Minibinder variants against the TNase-like domain of Ribonuclease TUDOR 1

The starting design was a 70-residue minibinder that laid two helices against a largely β-stranded surface on the TNase-like domain of Arabidopsis thaliana Ribonuclease TUDOR 1.

Target sequence: RRIPAVVEYVLSGHRFKLYIPKITCSIAFSFSGVRCPGRGEPYSEEAISVMRRRIMQRDVEIEVETVDRTGTFLGSMWESRTNVATVLLEAGLAKMQTSFGADRIAEAHLLEQAERSAKNQKLKIWEN

Starting design: GRFKEEASRATKEGMRLTKTERSPLAEDFLPQLIKIYETFRDNFDRLSDGERQAYINALKEVVKKVEENQ

Co-folded model of the target and the binder:
């Protein structure tokens, strides 16, 4: 169910290029229902830096939920058994998308808890 | 276009069917779907319409195998 992959490139805090050894194929991948600030917005570069330090060139595991119209696969990613989207959400470097549908996100409650924690602490994106 | 939409639909259907891992073969089907779809998208502009349809047929064949492996 989870697929081993290697992070080749961090394109944004929530978008990556992944290599899947089992099929000798690289894919564009993004988190389901989690978004970081866009290029030029506050904290965009910090989210990228955090993810580069955490997962760049490392072995990860992914679950794939769907694929979008641009050919990007959407899903969830774990590194050393940690859901990496929680790292961003807890730090106030990402937001959950209300429109995506929580039932389509692995460990949605964990992600919501991480986001709520950052909101309550007024971290980064939530500083007002 | 219609080729990209049909390939996307078949890929999504296959991904939906493999979520439960009801069969030992389900573990292999999802990577196969990803490979076929990614190769299709990477090469789309240089594929003929016949080749595009062949990729769609390959995706549908995997979906059929997932369904039959109940």
């Amino acid at each position: 169910r989870r697929i081993p992959a290697v992070v080749e490139y961090v394109l944004s805090g929530h978008r990556f290029k992944l290599y899947i050894p089992k099929i000798t194929c690289s894919i564009a991948f993004s988190f389901s229902g989690v978004r970081c600030p866009g290029r030029g917005e506050p904290y965009s570069e910090e989210a990228i830096s955090v993810m580069r330090r955490r997962i760049m060139q490392r072995d990860v595991e992914i679950e794939v939920e769907t694929v979008d119209r641009t050919g990007t696969f959407l899903g969830s990613m774990w590194e050393s058994r940690t859901n990496v989207a929680t790292v961003l959400l807890e730090a106030g470097l990402a937001k959950m998308q209300t429109s995506f549908g929580a039932d389509r996100i692995a460990e949605a409650h964990l992600l919501e808890q991480a986001e709520r924690s950052a909101k309550n602490q007024k971290l980064k994106i939530w500083e007002n | 276009g219609r080729f990209k939409e049909e390939a996307s639909r078949a890929t999504k259907e296959g991904m939906r069917l493999t979520k439960t891992e009801r069969s030992p073969l389900a573990e292999d089907f999802l990577p196969q779907l990803i490979k076929i779809y990614e190769t299709f998208r990477d090469n789309f502009d240089r594929l003929s319409d016949g080749e595009r349809q062949a990729y769609i047929n390959a995706l549908k064949e995997v979906v059929k195998k997932v369904e039959e492996n109940q």

All structures and binding effects described here were predicted by computation rather than measured.

The binder's first helix lay along the target strand from Val64 to Val67. Its second helix covered target Ile3 and the stretch from Lys22 to Ile27, and reached the loop at Arg69 and Thr70. Both helices touched target Phe73. Each round introduced mutations into the best binder so far, called the parent sequence.

1. Met15Leu replaced a first-helix methionine that rested against target Val64, Thr66, Val67 and Phe73. Our model suggested that the mutation probably hindered recognition of the target, and it was not kept. Leucine still met Val64 and Thr66 but missed Val67 and Phe73. In this background, the shorter side chain may have been unable to span the patch.

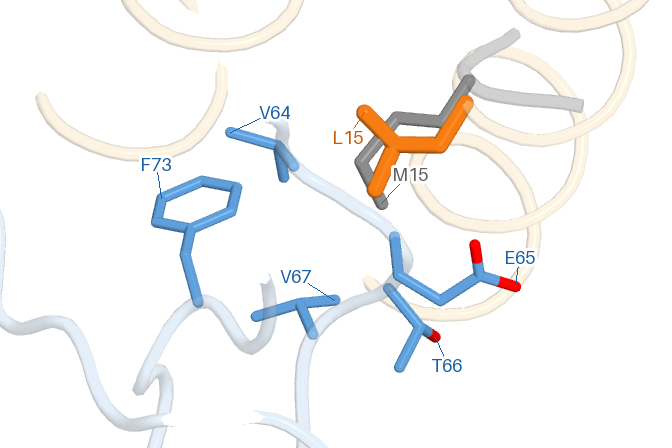
Met15Leu near target Val64 to Val67 and Phe73, with the old side chain gray, the new one orange and target residues blue. The close-ups each come from a single predicted structure, whose polar contacts are dashed; the text goes by what most predictions agree on, which may be fewer bonds.

2. The binder was altered by Pro31Lys/Glu38Phe in the second helix, where proline had touched target Lys22 and glutamate had touched target Cys25 and Ile27. Its predicted grip was greatly loosened, and the parent sequence stood. Phe38 lay against target Cys25, Ser26 and Ile27, while Lys31 put a positive charge beside target Lys22, which lost its salt bridge to binder Asp28. Repulsion was a plausible cause, though neither mutation was tried alone.

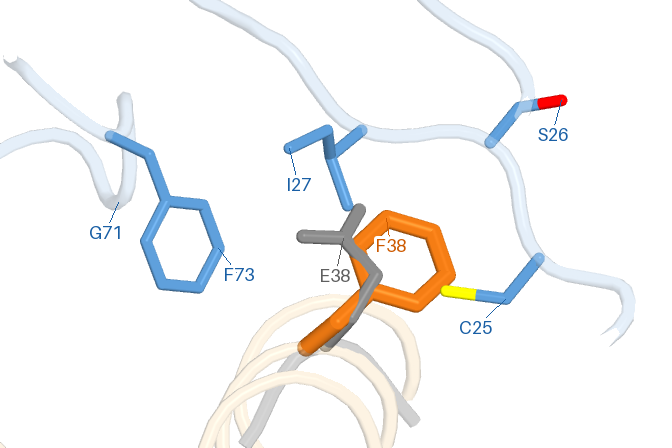
Glu38Phe with target Cys25, Ser26, Ile27, Gly71 and Phe73.

3. Lys19Arg changed the first-helix residue that formed a salt bridge with target Glu65. When it was modeled, the complex was destabilized, so lysine stayed. Arginine preserved the bridge, but binder Met15 lost target Val67, and binder Asp28 and Pro31 lost target Lys22. Accommodating the larger charged group may have shifted both helices.

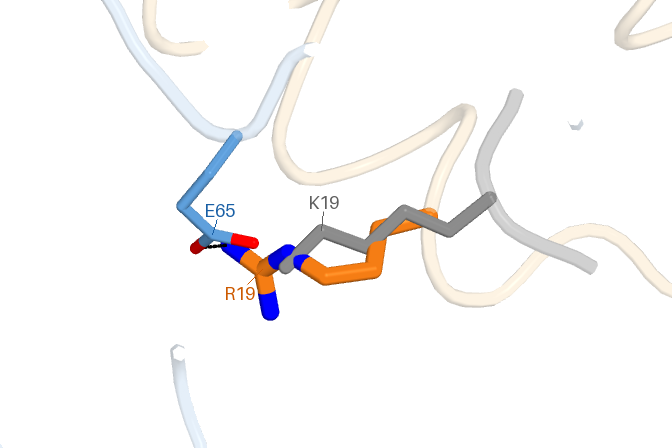
Lys19Arg with target Glu65.

4. Pro31Trp/Lys35Glu replaced the proline beside target Lys22 and a lysine that hydrogen-bonded to target Thr24 and the backbone of Ile23. The model suggested that the pair severely hindered recognition, and it was dropped. No reliable binding arrangement emerged, so crowding by tryptophan and loss of the lysine's hydrogen bonds remained only possible explanations.

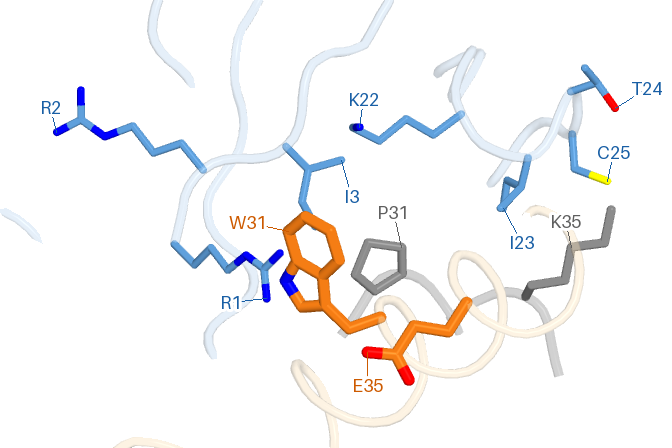
Pro31Trp/Lys35Glu with target Arg1 to Ile3 and Lys22 to Cys25.

5. Ile34Trp altered a second-helix residue nestled against target Ile23 and Phe73. The binder's computed grip was loosened sharply, and isoleucine was retained. The variant could not be placed on the target with confidence. The indole ring was presumably too large for a hydrophobic space that suited isoleucine.

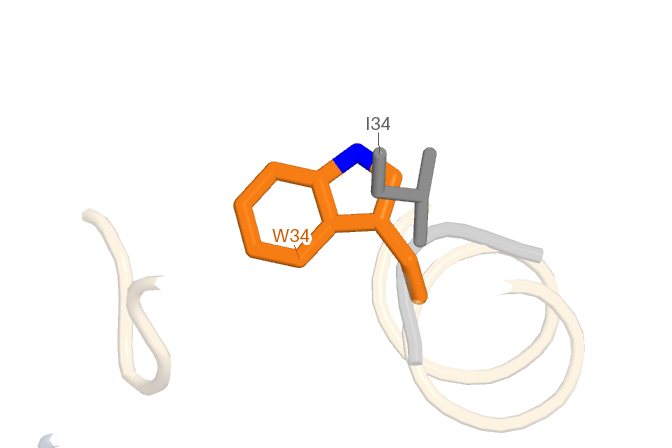
Ile34Trp, with the parent binder superimposed on the new pose.

6. Pro31Glu/Tyr37Val exchanged the proline next to target Lys22 and a second-helix tyrosine that leaned on target Val67 and Phe73. When the pair was modeled, the complex was strongly destabilized, and neither mutation was kept. The binding geometry was uncertain. Glutamate could in principle have paired with Lys22, but valine may have left much of the tyrosine's hydrophobic patch uncovered.

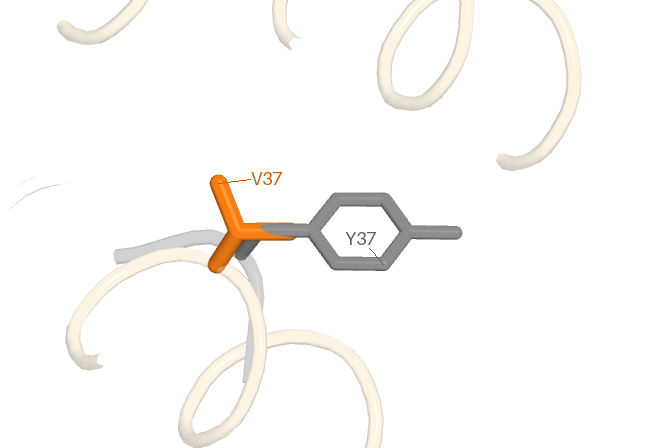
Tyr37Val, with the parent binder overlaid on the new pose.

7. Lys12Trp/Met15Tyr/Glu38Val involved both helices. On the target, the lysine had touched Val67, the methionine the patch around Val64 and Phe73, and the glutamate Cys25 and Ile27. Our model suggested much poorer recognition, leaving the parent sequence unchanged. No trustworthy pose was available to assign a cause, although two new aromatic rings might have crowded the target strand.

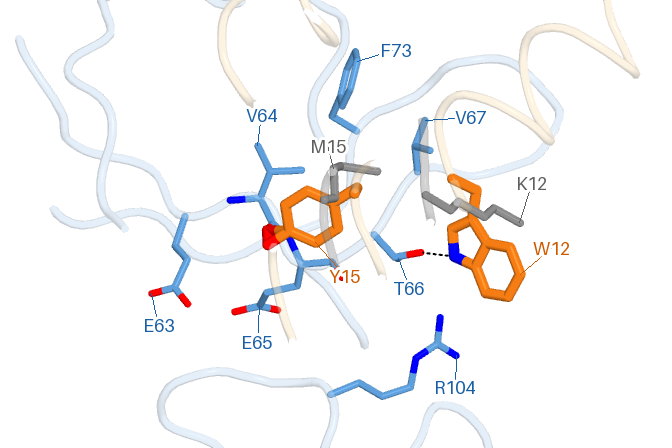
Lys12Trp/Met15Tyr with target Glu63 to Val67, Phe73 and Arg104.

8. The binder was altered by Ser8Phe/Glu38Gln. The first-helix serine had only grazed target Val67, while the glutamate lay against target Cys25 and Ile27. The predicted grip was greatly tightened, and this variant became the parent sequence. Phe8 spread over target Val67, Asp68 and Arg69, and Gln38 kept the glutamate's partners without its charge. The ring's added coverage and easier burial of a neutral amide could both have contributed.

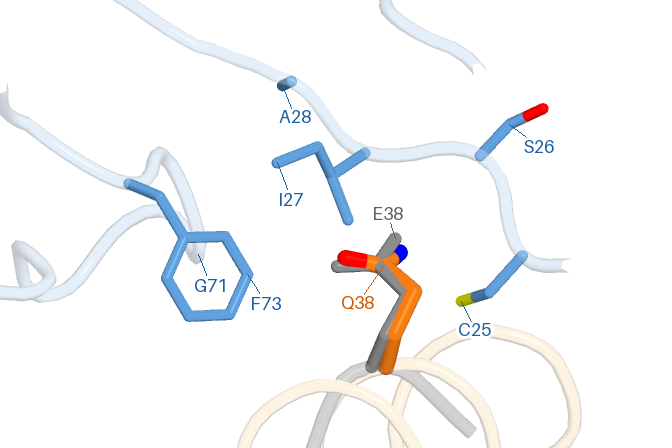
Glu38Gln with target Cys25 to Ala28, Gly71 and Phe73.

9. Thr11Ile/Met15Leu/Pro31Leu replaced a threonine that skimmed target Val67, the methionine on the Val64 patch, and a proline by then only brushing target Lys22 and Ile23. When these were modeled, the complex was stabilized, and all three were carried forward. Ile11 settled on target Val67, and Leu31 engaged target Ile3, Lys22 and Ile23. Unlike in round 1, Leu15 reached all of methionine's partners, suggesting that its fit depended on its neighbors. Fuller hydrophobic packing likely helped, though no single mutation could be credited.

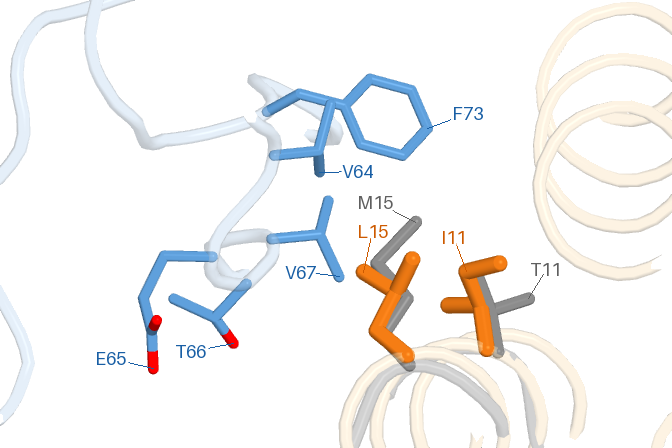
Thr11Ile/Met15Leu with target Val64 to Val67 and Phe73.

10. Thr18Trp/Leu31Ile changed a first-helix threonine that scarcely met target Arg1 and the leucine against target Ile3, Lys22 and Ile23. The model suggested that this hindered recognition, and the pair was set aside. Trp18 made only glancing contact, Ile31 missed Ile3, and binder Lys35 lost its hydrogen bonds to the target. Isoleucine's branching near the backbone, or tryptophan's bulk, may have disturbed the seating of the second helix.

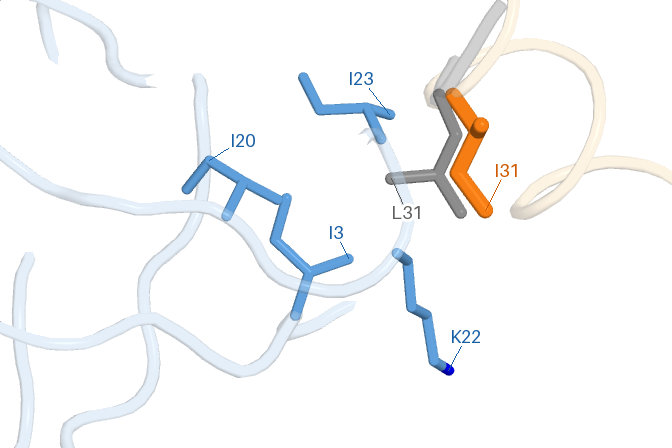
Leu31Ile with target Ile3, Ile20, Lys22 and Ile23.

11. Ala10Val/Glu27Pro altered a first-helix alanine with no lasting target contact and a second-helix glutamate that had formed a salt bridge with target Lys22 since round 9. The computed grip stayed about as it was, and so the parent sequence was retained. Val10 remained off the interface, while Pro27 gave up the bridge and touched target Arg1. Either the bridge mattered little or new contacts offset its loss.

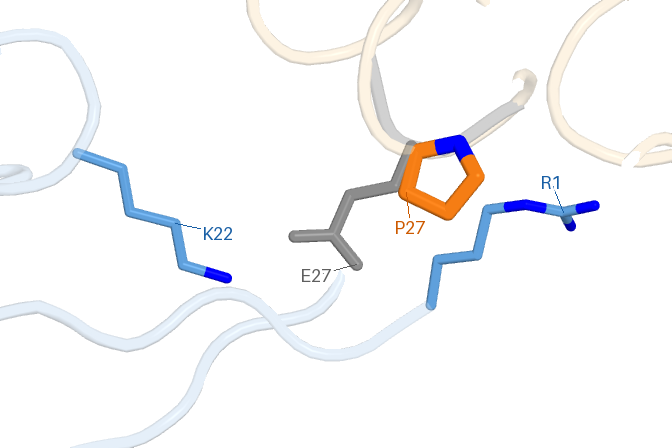
Glu27Pro with target Arg1 and Lys22.

12. Lys19Asn/Leu30Tyr replaced the lysine paired with target Glu65 and a second-helix leucine resting on target Ile3. The modeled complex was essentially unaffected, and the mutations were not adopted. Both new side chains hydrogen-bonded to the backbone of target Arg1 and Val64, and tyrosine still covered Ile3. These gains may have been balanced by losses, including the Glu65 bridge and the bond from binder Lys35 to target Thr24.

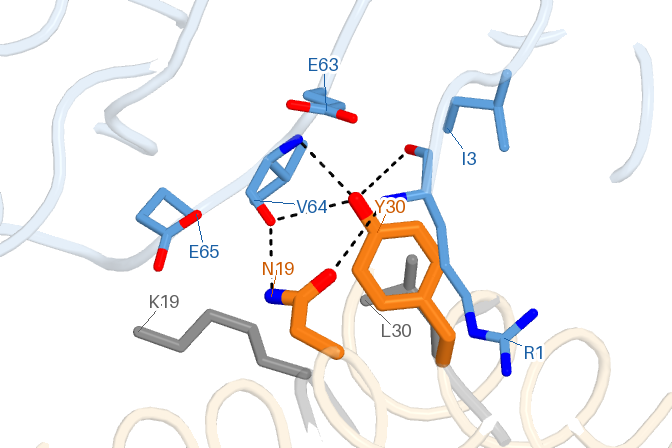
Lys19Asn/Leu30Tyr with target Arg1, Ile3 and Glu63 to Glu65.

13. Glu21Leu changed a binder loop residue whose backbone hydrogen-bonded to target Arg1. Our model suggested that the mutation slightly enhanced recognition, and it entered the parent sequence. Leucine made no persistent contact with the target, so the contacts did not explain this small gain.

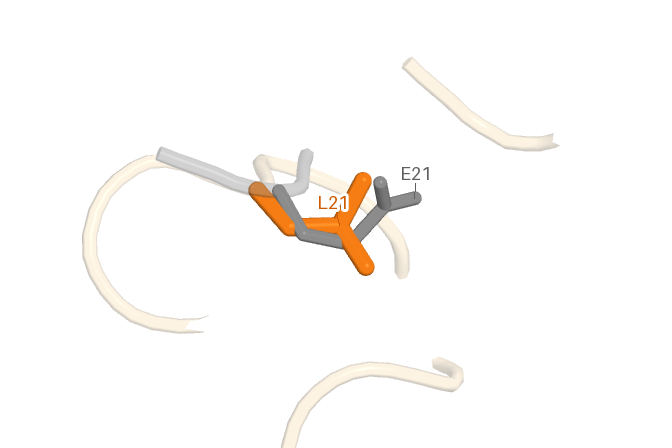
Close-up of Glu21Leu in the binder.

14. The binder was altered by Phe8Tyr, at the ring lying over target Val67, Asp68 and Arg69. Its predicted grip remained much the same, and phenylalanine stayed. Tyrosine covered the same residues, suggesting that the shared ring did the packing and the hydroxyl added little.

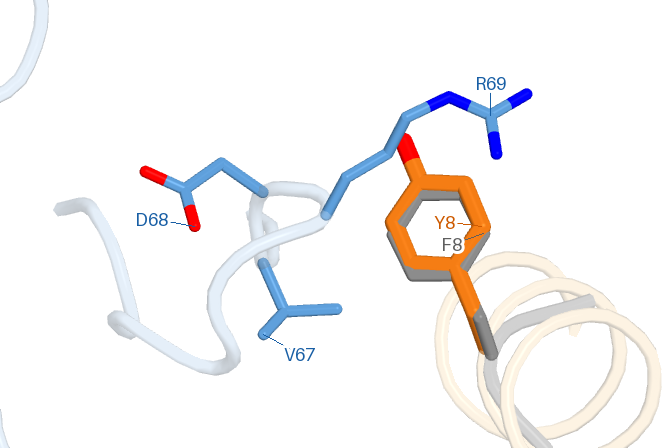
Phe8Tyr with target Val67, Asp68 and Arg69.

The best design came from round 13 and was predicted to bind far better than the starting design. It carried Ser8Phe/Thr11Ile/Met15Leu/Glu21Leu/Pro31Leu/Glu38Gln.

Final sequence: GRFKEEAFRAIKEGLRLTKTLRSPLAEDFLLQLIKIYQTFRDNFDRLSDGERQAYINALKEVVKKVEENQ

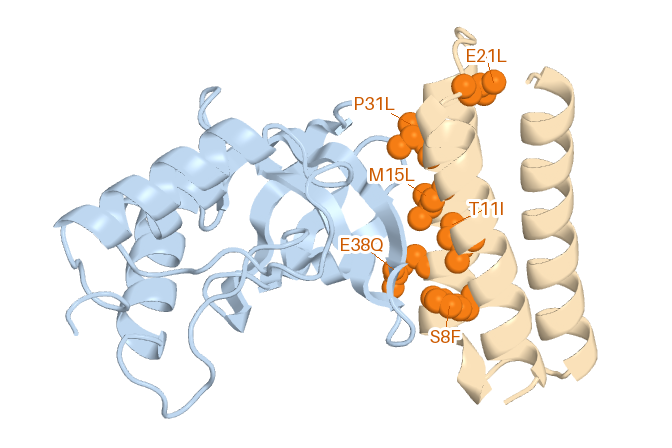
The final complex, with the target pale blue, the binder pale orange and side chains that differ from the start as orange spheres.

Overall, the predictions favored closely fitted hydrophobic side chains on both helices. On the first, these were phenylalanine or tyrosine at position 8 over target Val67 to Arg69, isoleucine at 11 on target Val67 and, in that company, leucine at 15 on the patch around target Val64 and Phe73. On the second, binder Leu30, Leu31, Ile34 and Tyr37 together covered target Ile3, Ile23 and Phe73, while neutral Gln38 lay against target Cys25 and Ile27.

The favored polar contacts included hydrogen bonds from binder Lys35 to target Ile23 and Thr24, and from binder Arg41 to the backbone of target Thr70. Binder Glu5, Lys19 and Glu27 paired with target Arg69, Glu65 and Lys22, respectively, although the latter two bridges could be traded for other contacts. The predictions argued most directly against tryptophan at 34 and arginine at 19. With less certainty, because the mutations came in combinations, they also disfavored charged residues, tryptophan or isoleucine at 31, aromatics at 12 and 15, hydrophobic residues at 38, and giving up Lys35 or Tyr37.